# Designing a minibinder against a Streptosporangiaceae regulatory protein

The target, a regulatory protein from Streptosporangiaceae or possibly one domain of it: MRTIPIPVDVSMLRISCAKAPRPRLVSKETGEIKRDRDGNPIYEVTLLVEDEAGRMELVKVYVTPEPQIAPGDEVVPVGLAASIWEQAGRWGIAYRARSIIPAGSAGAGVG

The starting binder, 64 residues long: MDKYEEDFKEKFEKLKRQGNLEDAKRLYKHFSFLSSISSEEIKKEFKSLLDEFKKDLEEMEKNQ

Computed backbone of the complex, before any changes:
């Protein structure tokens, strides 16, 4: 199966951090952290995404390294894209970003 | 140029052939949301496929 991630156009979206970043766990009991193919800890962040029409959804985004953001912050995900995953008869949509930065930092250039 | 939505189309057609209405509805909801947060170019590309999925879902619901 060919997988081409679908890029999200964040330029017209209002996005905030809904739940603090946390390491993605392999096992809740052991606390083992899931890592990407390069060995980096993967973090998950829950973002509140509002589109132009006012539709709001909570979206879990995987990112490495740990983003320096907190709940309530307006943020800009960089390189945000979505793809289908399928494993053991289950499937879903995974969202990934290269980084997630505070909008104050990113917004300084927007004016 | 490869279509971004090809994986979604393949998955939906598989679910439709299986008669799996609930998963087909879920996929449509996810794809619809993803379209709404994509660029205008991608939204236009997805519109035809989303319309096809909606029609297919209505047909599947009639036959449930």
């Amino acid at each position: 199966m060919r997988t081409i991630p679908i890029p999200v156009d964040v330029s017209m979206l209002r996005i905030s951090c809904a739940k603090a970043p946390r390491p993605r766990l392999v096992s809740k009991e052991t606390g083992e952290i899931k890592r990407d193919r390069d060995g980096n800890p993967i973090y998950e962040v829950t973002l509140l995404v509002e589109d132009e029409a006012g539709r709001m959804e909570l979206v879990k985004v995987y990112v490495t390294p740990e983003p320096q953001i907190a709940p309530g912050d307006e943020v800009v995900p960089v390189g945000l894209a979505a793809s289908i995953w399928e494993q053991a008869g289950r499937w879903g949509i995974a969202y990934r970003a290269r980084s997630i930065i505070p909008a104050g930092s990113a917004g300084a250039g927007v004016g | 140029m490869d279509k971004y939505e090809e994986d979604f189309k393949e998955k939906f057609e598989k679910l439709k052939r299986q008669g799996n209405l609930e998963d087909a509805k879920r996929l449509y909801k996810h794809f619809s949301f993803l379209s709404s947060i994509s660029s205008e170019e991608i939204k236009k590309e997805f519109k035809s496929l989303l319309d096809e999925f909606k029609k297919d879902l209505e047909e599947m619901e009639k036959n449930q």

The site combines the target's N-terminal loop, including Ile4 through Asp9, with strands carrying Val49, Val59, Ile84, Glu86, Trp91 and Ile93. The binder meets this surface with its own N-terminal loop and three helices.

All structures and binding outcomes here are computed; none is measured in a laboratory. Each mutant is made from and compared with the working design, the best so far, and its substitutions carry forward only where stated.

## The binder's N-terminal loop and first two helices

True or false: the E6Y/D7I/S36A mutant is predicted to bind less tightly than the starting design. True, it is. Binder Glu6 forms a salt bridge with target Arg2, whereas Tyr6 has no lasting partner, and Ala36 lacks the hydroxyl that bonds to target Asp51. Binder position 7 shifts from target Met1 to Thr3 and Ile84, and binder Asp23 releases target Trp91. No single substitution can take the blame.

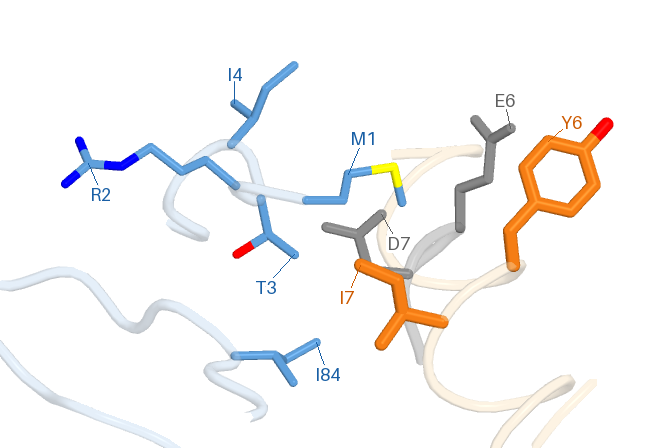
D7I and E6Y, with old side chains in gray, new ones in orange, and target Met1, Arg2, Thr3, Ile4 and Ile84 in blue. In every panel, a dashed line is a polar contact in that particular model; the text goes by what most predictions agree on, which may be fewer bonds.

In predicted binding, is R26Y an improvement or a regression? Neither; it performs on par. In helix 2, binder Arg26 lies against target Trp91 and hydrogen-bonds to its backbone. Tyrosine keeps the packing without the bond, and binder His30 loses touch with the same tryptophan. That hydrogen bond appears dispensable.

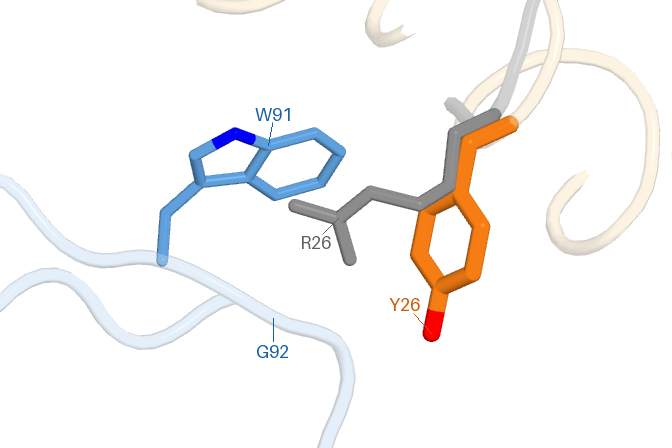
R26Y beside target Trp91 and Gly92.

If the working design acquires Y4M, which way does modelled binding move? Sharply downward. In the binder's opening loop, Tyr4 lies along target Ile4, Pro5, Ile6 and Pro7. Methionine reaches only target Ile6 and Ile84, and binder Phe8 parts from target Ile6 and Ile93. A broad ring probably covers this stretch better than a flexible chain, and may help seat Phe8.

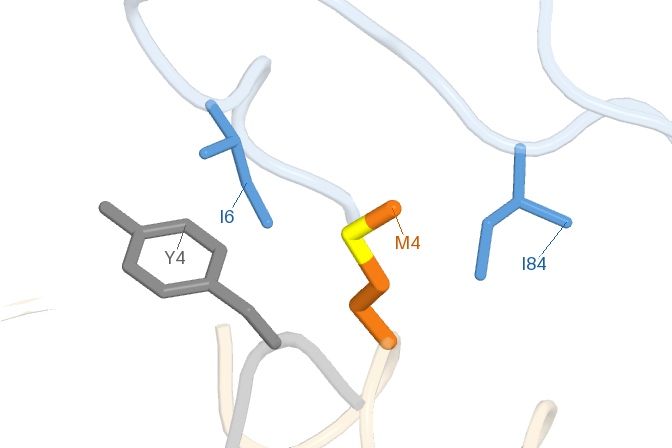
Y4M with target Ile6 and Ile84, the old binder overlaid on the new pose.

Would D7H count as affinity-maturing in the predictions? No, it erodes computed affinity. Early in helix 1, binder Asp7 touches target Met1, and histidine adds target Ile84 and Trp91. Binder Tyr4 gains hydrogen bonds to the target backbone but leaves target Pro7, while binder Phe8 leaves target Ile6 and binder Asp23 loses its bond to Trp91. The disturbance may outweigh the additions.

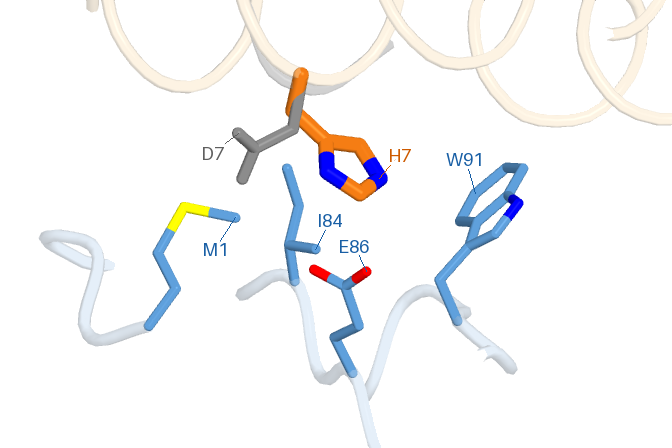
D7H with target Met1, Ile84, Glu86 and Trp91, the old binder overlaid on the new pose.

What is the verdict on D7I/F8L/S39K: tighter, looser or the same predicted binding? Looser. In helix 1, binder Phe8 spans target Ile6, Ile84 and Ile93, but the smaller leucine keeps only Ile84. Binder Ile7 merely grazes the target's N-terminus, and binder Asp23 leaves target Trp91. In a binder loop, Lys39 rests more fully on target Asp9 than serine does. Reduced packing at position 8 is a plausible cause, though it is not isolated.

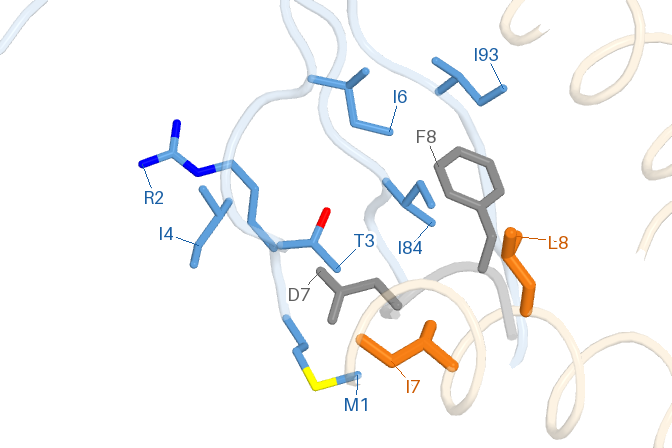
D7I and F8L among target residues including Met1, Thr3, Ile6, Ile84 and Ile93.

True or false: K3Q/D7Y/F33Y is expected to bind less tightly than the working design. True, modelled binding weakens. Binder Tyr7 adds contact with target Ile84 and a hydrogen bond to target Glu86, while binder position 3 stays marginal. In helix 2, Tyr33 keeps target Glu57 and Val59 but gives up Val49 and Arg55. Binder Phe8 also loses target Ile6 and Ile93, so the cost could arise in several places.

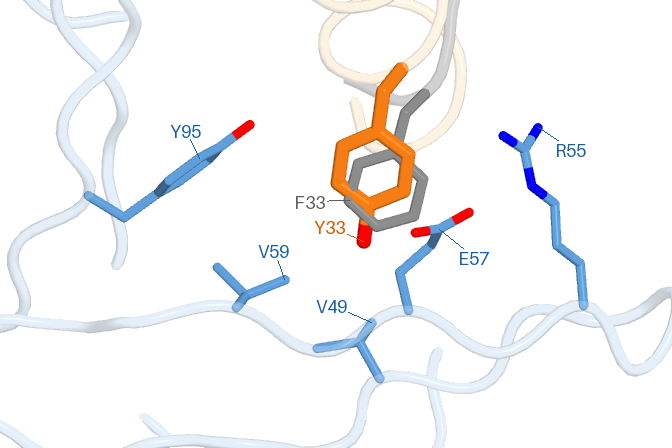
F33Y with target Val49, Arg55, Glu57, Val59 and Tyr95.

Is F8A an improvement or a regression in computed binding? A large regression. Alanine's methyl group only brushes target Ile84, where the binder's phenyl ring reaches Ile6, Ile84 and Ile93. Binder Asp23 also separates from target Trp91. This lone substitution suggests that the isoleucine cluster needs a large nonpolar side chain to fill it.

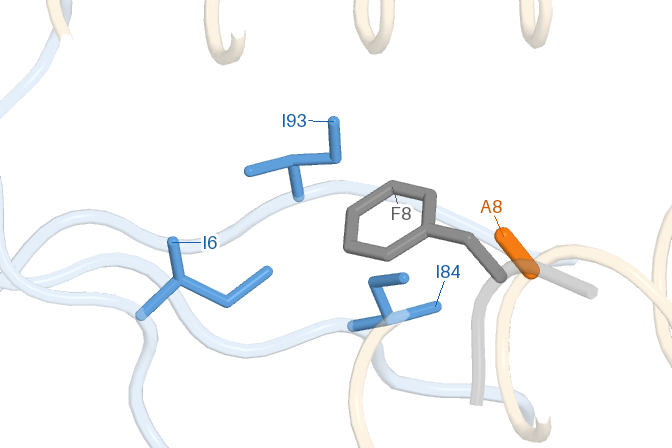
F8A facing target Ile6, Ile84 and Ile93.

## From the target's N-terminus to its Trp91

Suppose the working design takes on E6R: where does predicted binding go? Upward, and this mutant becomes the working design. Binder Glu6 gives up its salt bridge to target Arg2, and Arg6 finds no regular partner. Next door, binder Asp7 gains a hydrogen bond to the backbone of target Ile4. The benefit may be indirect, since arginine's own contacts do not explain it.

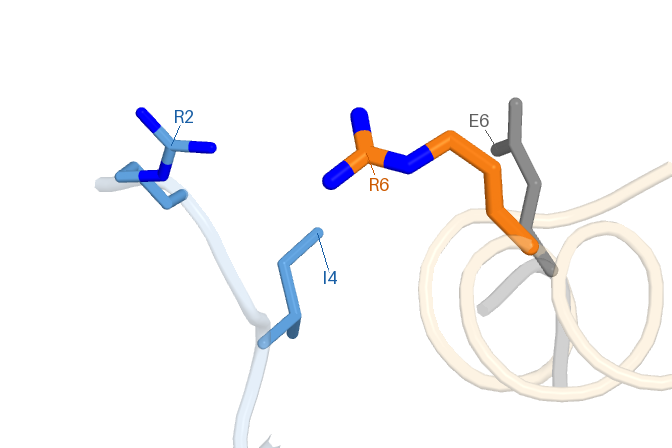
E6R near target Arg2 and Ile4.

Is Y4L/D7L/L27K expected to mature affinity? No, predicted affinity falls steeply. Of the target loop that binder Tyr4 covers, Leu4 retains only Ile6. Binder Leu7 trades target Thr3 and the bond to Ile4 for Ile84. In helix 2, Lys27 keeps leucine's contact with target Trp91 and bonds to its backbone, and binder Lys29 gains a salt bridge to target Glu57. Losing the ring at position 4 may dominate, given Y4M.

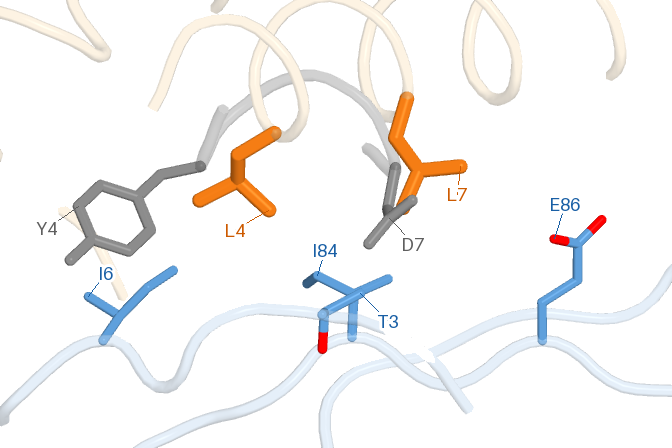
Y4L and D7L with target Thr3, Ile6, Ile84 and Glu86, the old binder overlaid on the new pose.

Tighter, looser or the same: what is predicted for D23N? Much looser. In helix 2, binder Asp23 both touches and hydrogen-bonds to target Trp91, whereas asparagine keeps no stable contact. Binder Asp7 also slips from target Thr3. Aspartate and asparagine are similar in size, so the charged carboxylate, a stronger hydrogen-bond acceptor, is probably what matters.

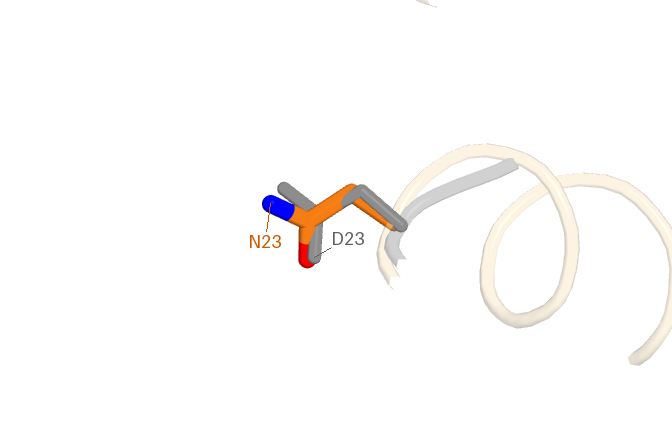
D23N with the old binder overlaid on the new pose and no target residue near enough to draw.

## The nonpolar surface around target Ile6

True or false: F33Y/L34K/I37L binds less tightly than the working design in the predictions. True, by a wide margin. Before substitution, binder Phe33 covers target Val49, Glu57 and Val59, and binder Leu34 meets target Ile6 and Ala82. Binder Ile37 sits against target Val8 and Leu13, with a backbone bond to Asp9. The mutant cannot be placed reliably, so its contacts are unknown. Burying lysine's charge is a likely penalty, though the other substitutions may contribute.

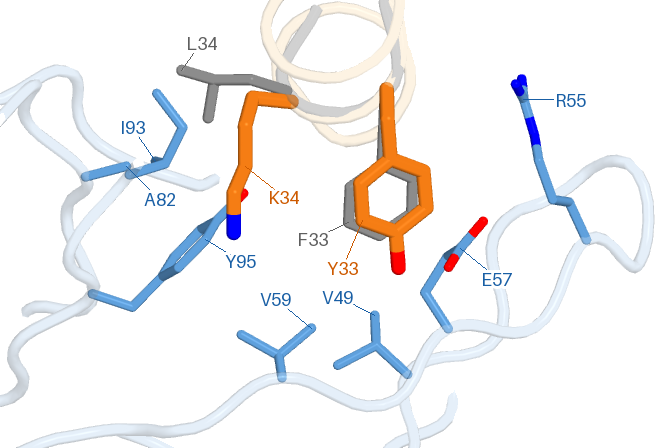
L34K and F33Y laid onto the earlier pose, with target residues including Val49, Val59, Ala82 and Tyr95.

Does F8S improve modelled binding or set it back? It sets it far back. No dependable binding arrangement emerges with serine at binder position 8. Being small and polar, it presumably cannot replace the ring among target Ile6, Ile84 and Ile93.

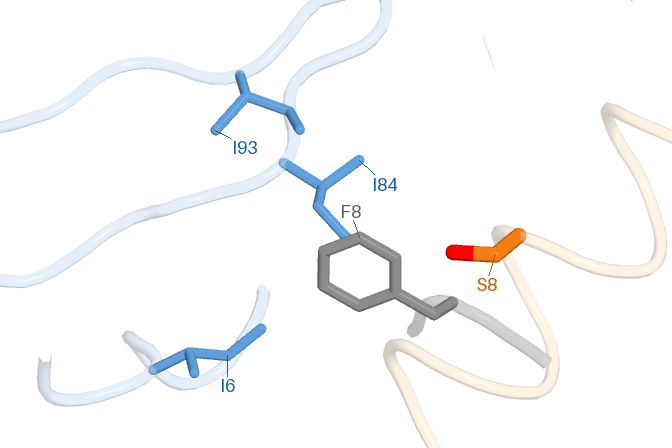
F8S with target Ile6, Ile84 and Ile93.

With Y4D in the working design, which direction would computed binding take? Steeply downward. The binder adopts a different pose, with Asp4 away from the target loop that tyrosine covers. It instead forms a salt bridge with target Arg22, bonds to the backbone of Ala20 and touches Pro71. A small charged group seems ill suited to the original nonpolar stretch, and the new contacts apparently do not compensate.

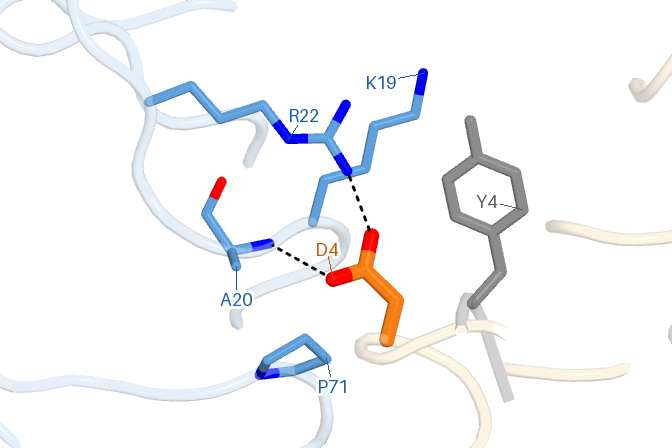
Y4D with target Lys19, Ala20, Arg22 and Pro71, the old binder overlaid on the new pose.

Would F8G be predicted to mature affinity? No, it erodes modelled affinity severely. Glycine offers no side chain to the target isoleucines around binder Phe8, and the mutant's placement is uncertain. Glycine can also loosen a helix, but lost nonpolar bulk is the explanation that fits alanine and serine too.

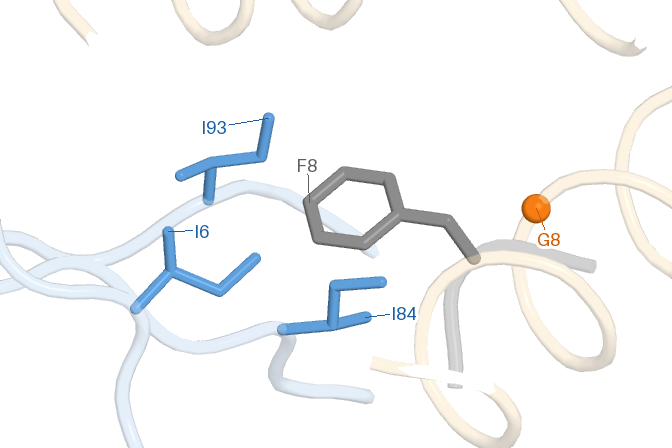
F8G with target Ile6, Ile84 and Ile93.

## Binder helix 2 and its neighbors

Does D7P/H30Q/S38V give tighter, looser or unchanged predicted binding? Tighter, so all three substitutions join E6R in the working design. Binder Pro7 keeps target Thr3 and adds Ile84, while giving up aspartate's bond to Ile4. Binder Gln30 retains target Ile93 but not Trp91, and Val38, like serine before it, only skims the target loop. Proline may suit the start of helix 1. Reaching Ile84 seems insufficient by itself, since His7 does so too, and no substitution can be credited individually.

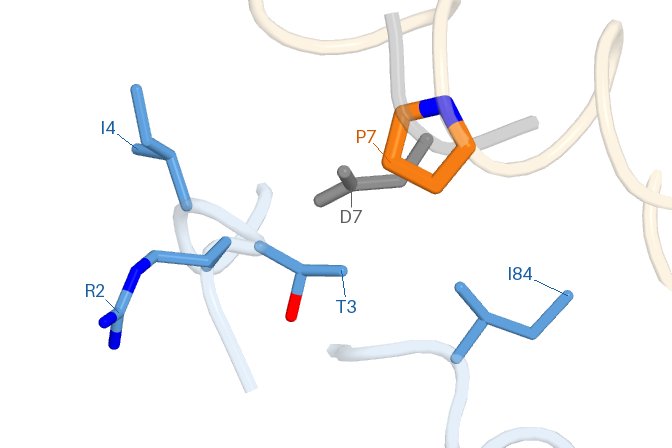
D7P beside target Arg2, Thr3, Ile4 and Ile84.

True or false: the S48P mutant is predicted to bind less tightly than the working design. False; computed binding is roughly equal. Neither serine nor proline at this position in binder helix 3 makes sustained contact with the target. Proline often disrupts helices, but no clear cost appears here.

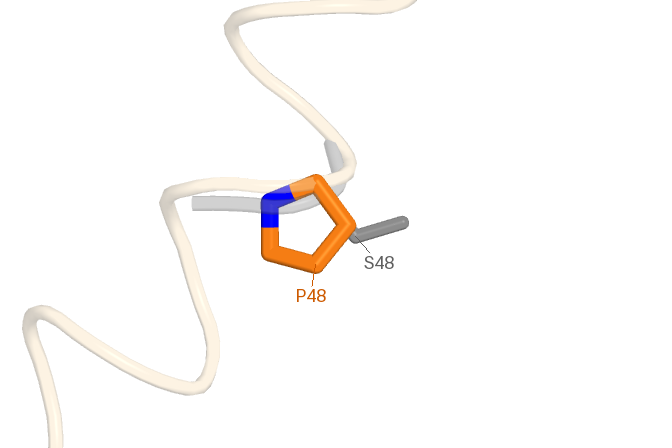
S48P, with no target residue near enough to draw.

For predicted binding, is F31R/S32E/S36K a step forward or back? A long step back. Binder Ser36 hydrogen-bonds to target Asp51, whereas Lys36 brings a positive charge near target Arg55. Binder positions 31 and 32 have little target contact before or after, and binder Ile42 loses target Ile6. Repulsion is a reasonable suspect, although the added charges could also unsettle helix 2.

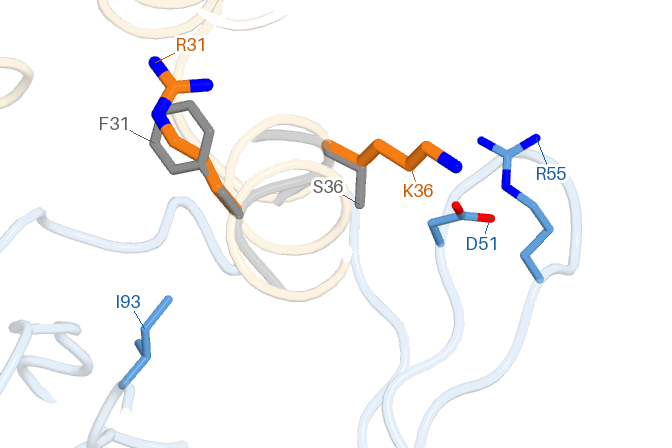
S36K and F31R with target Asp51, Arg55 and Ile93.

If the working design acquires F33W, where does modelled binding move? Probably nowhere; it stays about flat. Binder Trp33 keeps target Val49, Arg55 and Glu57 but loses Val59, and binder Ser36 loses its bond to target Asp51. This patch seems to accept a larger ring without rewarding it.

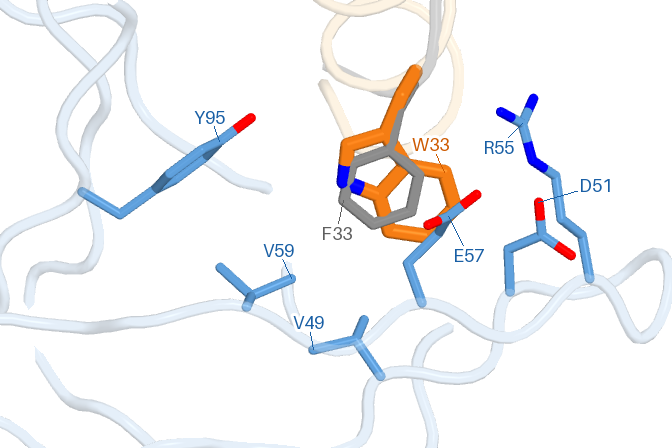
F33W with target Val49, Asp51, Arg55, Glu57, Val59 and Tyr95.

Do the predictions make K14H/D23F/R26V an affinity-maturing change? No, expected affinity declines. In helix 1, His14 loses the salt bridge that binder Lys14 makes with target Glu86. Binder Phe23 and Val26 still lie against target Trp91, but phenylalanine cannot supply aspartate's hydrogen bond. Either lost polar interaction could contribute.

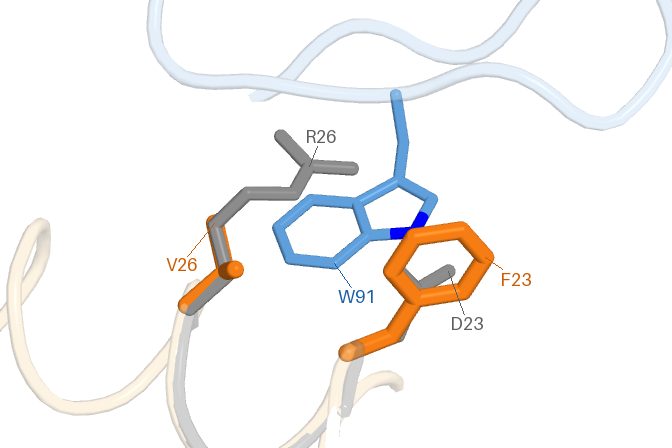
D23F and R26V beside target Trp91.

## The whole interface

The best design overall carries E6R/D7P/H30Q/S38V and is predicted to bind far better than the starting design.

Its sequence: MDKYERPFKEKFEKLKRQGNLEDAKRLYKQFSFLSSIVSEEIKKEFKSLLDEFKKDLEEMEKNQ

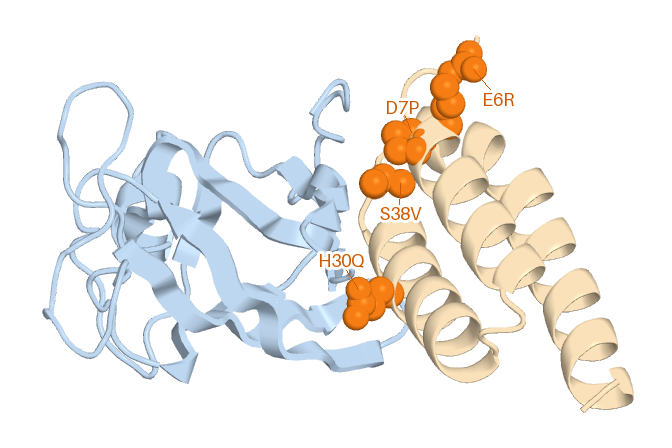
The final complex, with the target in pale blue, the binder in pale orange and side chains that differ from the start as orange spheres.

The predictions favor two aromatic anchors on the binder: Tyr4 along target Ile4 through Pro7, and Phe8 among target Ile6, Ile84 and Ile93. They also favor binder Asp23 as a hydrogen-bonding partner for target Trp91. Single substitutions support all three choices.

Other preferences are less certain because they rest mostly on combined substitutions. In binder helix 2, the predictions favor phenylalanine or tryptophan at 33, nonpolar Leu34 and Ile37, and a small polar residue at 36. In helix 1, the favored design has Pro7 against target Thr3 and Ile84, with Lys11 and Lys14 paired to target Glu86. Arginine at binder position 6, tested alone, is preferred to glutamate despite the lost salt bridge.

The predictions argue against removing the rings at binder positions 4 and 8, neutralizing Asp23 and, more tentatively, placing lysine at 34 or 36. New contacts are not expected to help when they come at the expense of the anchors.